# Shaping a minibinder against HisF

A leucine on one strand of HisF, the cyclase subunit of imidazole glycerol phosphate synthase, lies where a strand and a helix of this 64-residue minibinder meet the target. All structures and binding effects here are computed predictions, not measurements.

Target sequence: MSLLQWGGGVRTIEDVDRLLKAGADKVGMNSAAVTNPSLITEASDRFGAQCIVVAIDAKHVCDTWHVMTHGGSKDTEIDAIEWAKEAEKRGAGEILLTSVDTDGVKNGFDLKLTETVVNAVRIPVIASGGVGKPEHFPEVFKQTDVSAGLAASIFHENTFSIKQVKDQCKLQGVNIRET

Starting binder: MRRRRSRSFRLFVARDANGEIVMAVFLRARTRLDPRSIFRAAARQDGKFPLDPGWTIELEPLRA

That leucine is the target's Leu150. Each trial makes substitutions in the baseline, the best binder so far, and is compared with it.

## Leu59Gln

Q: What does Leu59Gln do in the binder's third strand?

A: It is predicted to strengthen binding and is carried forward. Leucine rests against target Glu178 and Thr179, while glutamine keeps only Thr179. A polar side chain may suit this polar tail, but the contacts do not explain the gain.

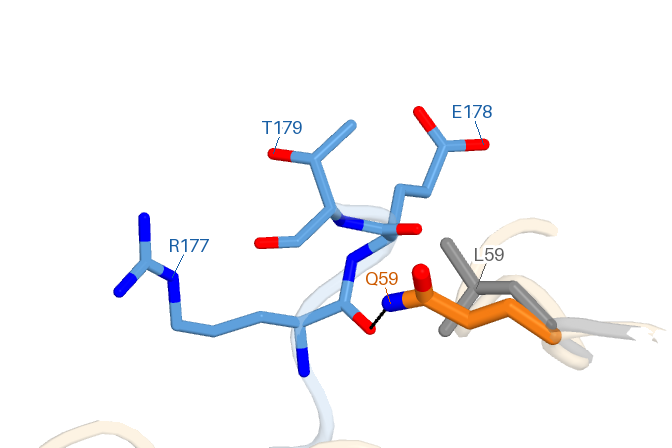
Leu59Gln near target Arg177, Glu178 and Thr179, with the old side chain gray, the new one orange and target residues blue. Each close-up shows one of several predicted models, with close polar atoms joined by dashes; the text goes by what most predictions agree on, which may be fewer bonds.

## Arg7Asn, Phe9Val, Phe26Leu

Q: How does the binder fare with Arg7Asn, Phe9Val and Phe26Leu?

A: Predicted binding strengthens, and all three enter the baseline. Asn7, in a loop, and Val9, in the first strand, preserve backbone pairing with the target's tail, and Val9 adds target Ile176. In the second strand, Leu26 keeps target Phe137 and Phe141 but gives up Val165, Cys169 and Ile176. Smaller hydrophobic side chains may fit this shared patch more easily, though no substitution is tested alone.

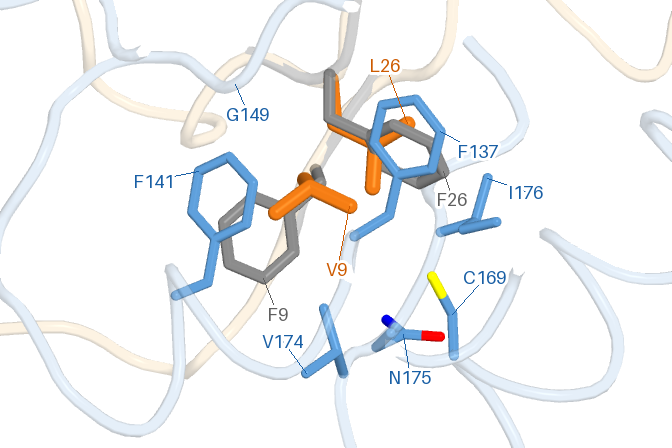
Phe26Leu and Phe9Val with target Phe137, Phe141 and Ile176.

## Ala41Ile, Ala42Tyr, Asp46His

Q: What comes of Ala41Ile, Ala42Tyr and Asp46His in the binder's helix?

A: The set is predicted to strengthen binding and is kept. The old residues hardly engage the target. Ile41 now meets target Lys26, Val27, Gly28 and Val53, Tyr42 lies against Ser128, Leu150 and Ala152, and His46 hydrogen-bonds to Thr98. Together they probably fill empty space between the helix and the target's strands.

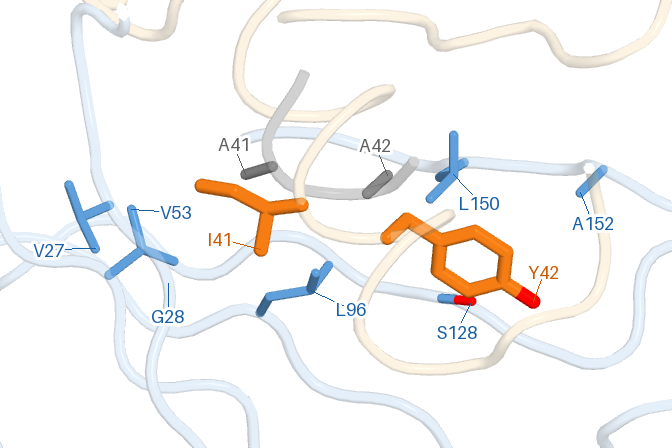
Ala42Tyr and Ala41Ile with target Val27, Val53, Ser128 and Leu150.

## Arg44Thr, Lys48Tyr, Phe49Trp

Q: What about Arg44Thr in the helix, with Lys48Tyr and Phe49Trp in the following loop?

A: Predicted binding is essentially unchanged, so the baseline stands. Thr44 loses arginine's hydrogen bond to the backbone of target Trp6. Tyr48 gains contact with target Ala152 and a hydrogen bond to His156, while Trp49 only grazes Leu4. Gains and losses may cancel.

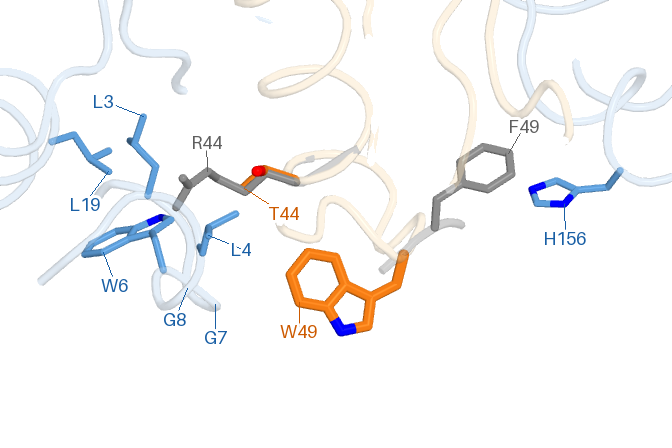
Arg44Thr and Phe49Trp near target Leu4, Trp6 and His156.

## Asn7Lys, Ser37Ala, Arg40Asn

Q: Do Asn7Lys, Ser37Ala and Arg40Asn matter?

A: They make no real difference to predicted binding and are dropped. Lys7 leaves target Val174 but retains the backbone bond to Asn175, which needs no particular side chain. On the helix, Ala37 touches target Lys26 as serine does, and Asn40 loses arginine's contact with Leu3.

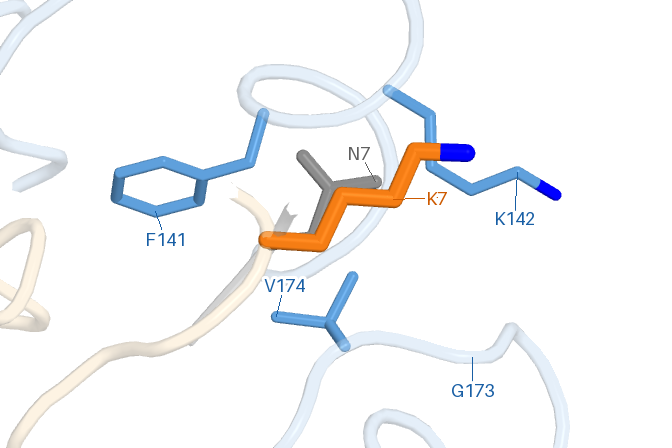
Asn7Lys beside target Gly173 and Val174.

## Ser37Trp, Leu51Phe, Pro61Lys

Q: What follows from Ser37Trp, Leu51Phe and Pro61Lys?

A: Predicted binding stays level, and the baseline is retained. Trp37 spreads from target Lys26 onto Ala24 and Asp25, hydrogen-bonding to the latter. In the loops, Phe51 loses target Leu4 and Lys61 adds a hydrogen bond to the backbone of Glu178. Extra polar contacts may do little more than replace bonds to water.

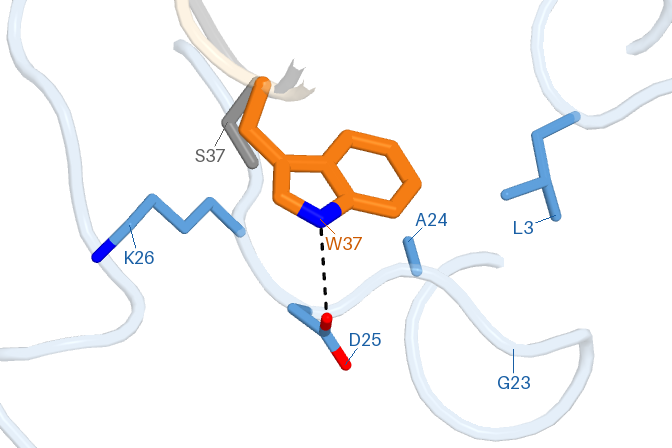
Ser37Trp with target Ala24, Asp25 and Lys26.

## Ser8Asn, Ile38Arg, Leu51Gln

Q: How do Ser8Asn, Ile38Arg and Leu51Gln play out?

A: They are predicted to weaken binding and are discarded. Asn8 adds a hydrogen bond to target Asn175, and Gln51 loses Leu4, as Phe51 did without evident harm. On the helix, Arg38 abandons isoleucine's hydrophobic partners, target Ile126 and Leu150, for a salt bridge with Glu94 close to the positive Lys26. That exchange is the likeliest cause, although it is not isolated.

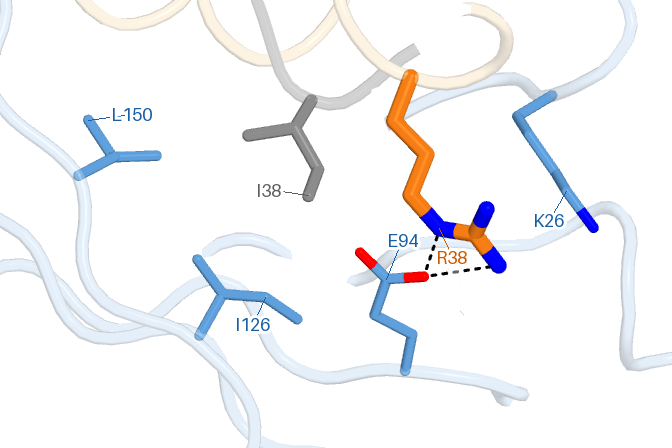
Ile38Arg among target Lys26, Glu94, Ile126 and Leu150.

## Ile21Leu

Q: What does Ile21Leu change, just before the second strand?

A: Predicted binding holds steady, and isoleucine stays. Both isomers touch target Phe155 and Ile162, suggesting that this hydrophobic spot accepts either shape.

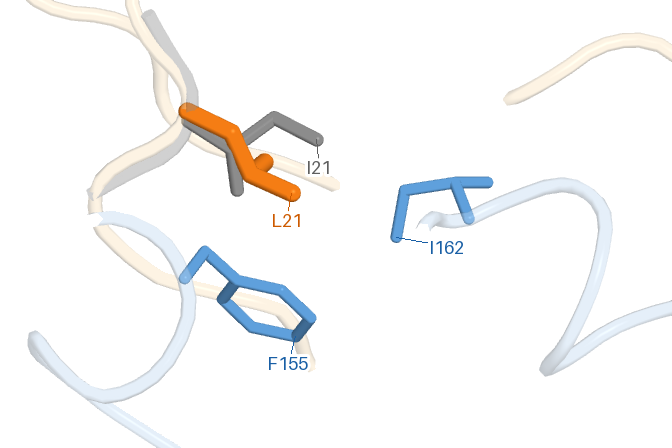
Ile21Leu with target Phe155 and Ile162.

## Met23Ala, Leu62Ala, Ala64Asp

Q: What happens with Met23Ala in the second strand, plus Leu62Ala and Ala64Asp at the binder's end?

A: This combination is predicted to strengthen binding and becomes the baseline. Ala23 still touches target Ala152. Ala62 keeps Ile176 and the backbone bond to Glu178, though it no longer rests against that residue. Asp64 reaches target Lys163 and forms a salt bridge with Lys166, where alanine made no lasting contact. Matching this positive helix is a plausible reason, but the trimmed side chains may also contribute.

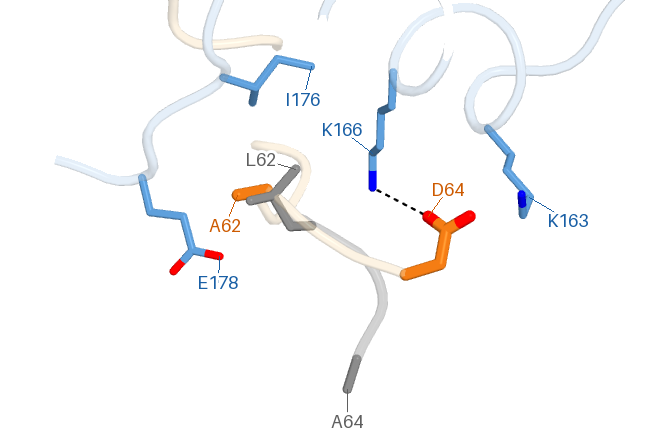
Leu62Ala and Ala64Asp with target Lys163, Lys166, Ile176 and Glu178.

## Ser8Asn, Val22Leu, Arg30Ser

Q: Where do Ser8Asn, Val22Leu and Arg30Ser lead?

A: Predicted binding is much the same, so none is kept. Asn8 again bonds to target Asn175. Strand position 22 only skims target Ala152 and Ser153 with either side chain, and loop position 30 stays clear of the target.

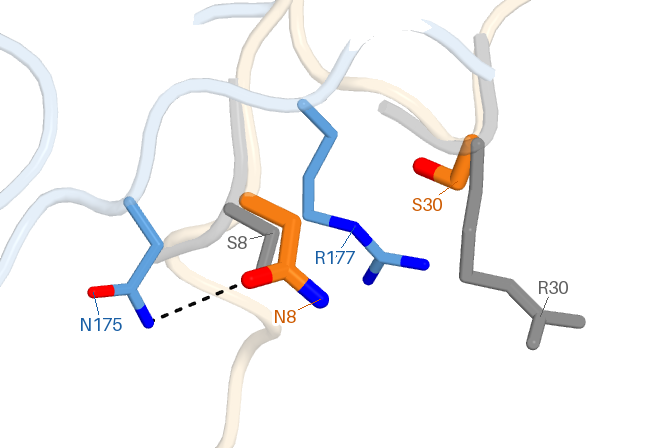
Ser8Asn and Arg30Ser, with target Asn175 and Arg177.

## Ser8Asn, Ile21Leu, Arg44Glu

Q: What is the effect of Ser8Asn, Ile21Leu and Arg44Glu?

A: The baseline stands, with no clear shift in predicted binding. Asn8 makes its bond to target Asn175, and Leu21 touches Phe155 as well as Ile162. Arg44 now only brushes target Gly7, Gly8 and Leu19, and Glu44 is similarly distant, which may be why the charge reversal is tolerated.

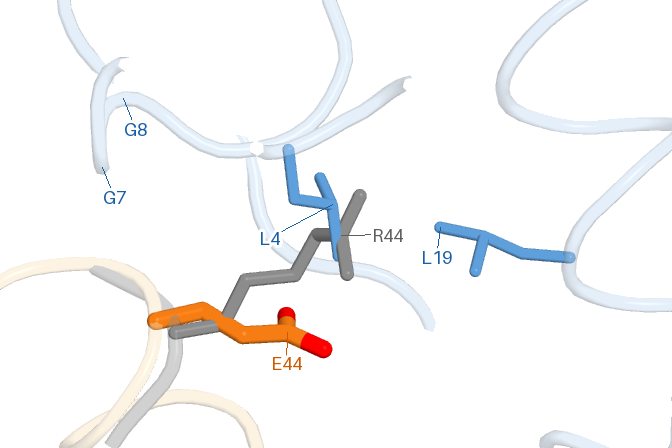
Arg44Glu near target Gly7, Gly8 and Leu19.

## Ser8Leu, Val25Trp, Arg44Phe

Q: How do the bulky hydrophobic substitutions Ser8Leu, Val25Trp and Arg44Phe fare?

A: They leave predicted binding about even and are set aside. Leu8 adds target Asn175, Phe44 reaches Val10 and Leu19, and Trp25, in the second strand, keeps Leu150. Binder Ile38 and Phe39 lose Leu150, however, so the added bulk may displace existing contacts.

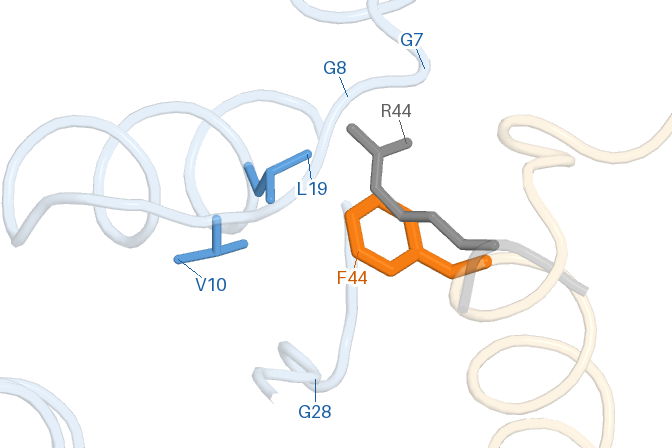
Arg44Phe with target Val10 and Leu19.

## Arg5Asn, Asn7His, Asp34Gln

Q: What do the loop substitutions Arg5Asn, Asn7His and Asp34Gln bring?

A: Predicted binding scarcely moves, and they are not adopted. Asn5 loses target Asp145, while His7 adds Lys142. Gln34 removes a negative charge near target Asp25 and touches both it and Lys26. Any relief from repulsion seems small or offset.

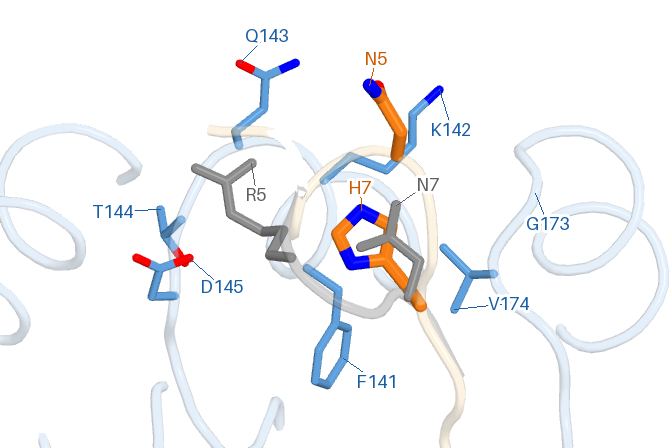
Asn7His and Arg5Asn near target Lys142, Asp145 and Val174.

## Ser8Asn, Val22Leu, Lys48Asp

Q: What results from Ser8Asn and Val22Leu with Lys48Asp?

A: Predicted binding is comparable, and the baseline remains. Asn8 bonds to target Asn175, Leu22 stays marginal, and Asp48 gives up lysine's salt bridge with target Asp103.

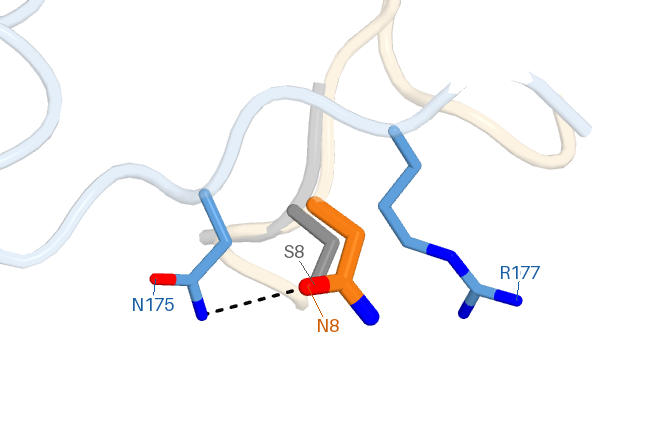
Ser8Asn with target Asn175 and Arg177.

## Lys48Asp

Q: What does Lys48Asp do alone?

A: It has no appreciable effect on predicted binding, so lysine stays. The bridge to target Asp103 disappears, and aspartate only grazes His156. This link between loops appears dispensable.

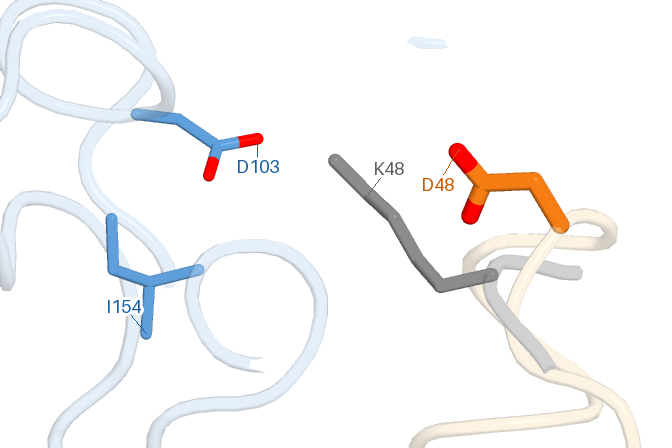
Lys48Asp near target Asp103 and Ile154.

## What this target wants

The best design carries Arg7Asn, Phe9Val, Met23Ala, Phe26Leu, Ala41Ile, Ala42Tyr, Asp46His, Leu59Gln, Leu62Ala and Ala64Asp. It is predicted to bind far better than the starting binder, with a confidently modelled interface.

Final binder: MRRRRSNSVRLFVARDANGEIVAAVLLRARTRLDPRSIFRIYARQHGKFPLDPGWTIEQEPARD

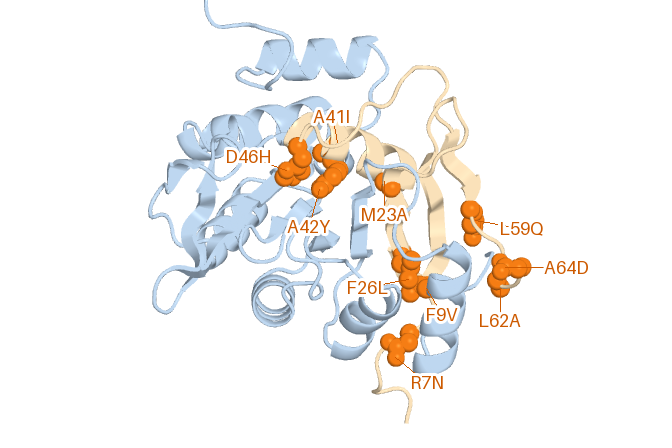
The final complex, with the target pale blue, the binder pale orange and side chains that differ from the start as orange spheres.

The predictions favor a binder that pairs backbones with the target: positions 24, 26 and 28 with target Ala151, Gly149 and Ser147, and positions 7 and 9 with Asn175 and Arg177. Moderately sized hydrophobic residues at 9 and 26 suit target Phe141, while Val25, Ile38 and Phe39 surround Leu150.

On the binder's helix, the favored set is a branched hydrophobic residue at 41, an aromatic at 42 and a hydrogen-bonding partner for target Thr98 at 46. Toward the binder's end, the predictions favor polar Gln59 and acidic residues at 60 and 64 facing target Lys166. Except for Gln59, the gains come in groups, so individual credit is uncertain.

The main thing to avoid appears to be trading hydrophobic contact at binder position 38 for a charge. Extra bulk or polar bonds at positions 8, 37, 44 and 48 bring no predicted gain in the combinations tried.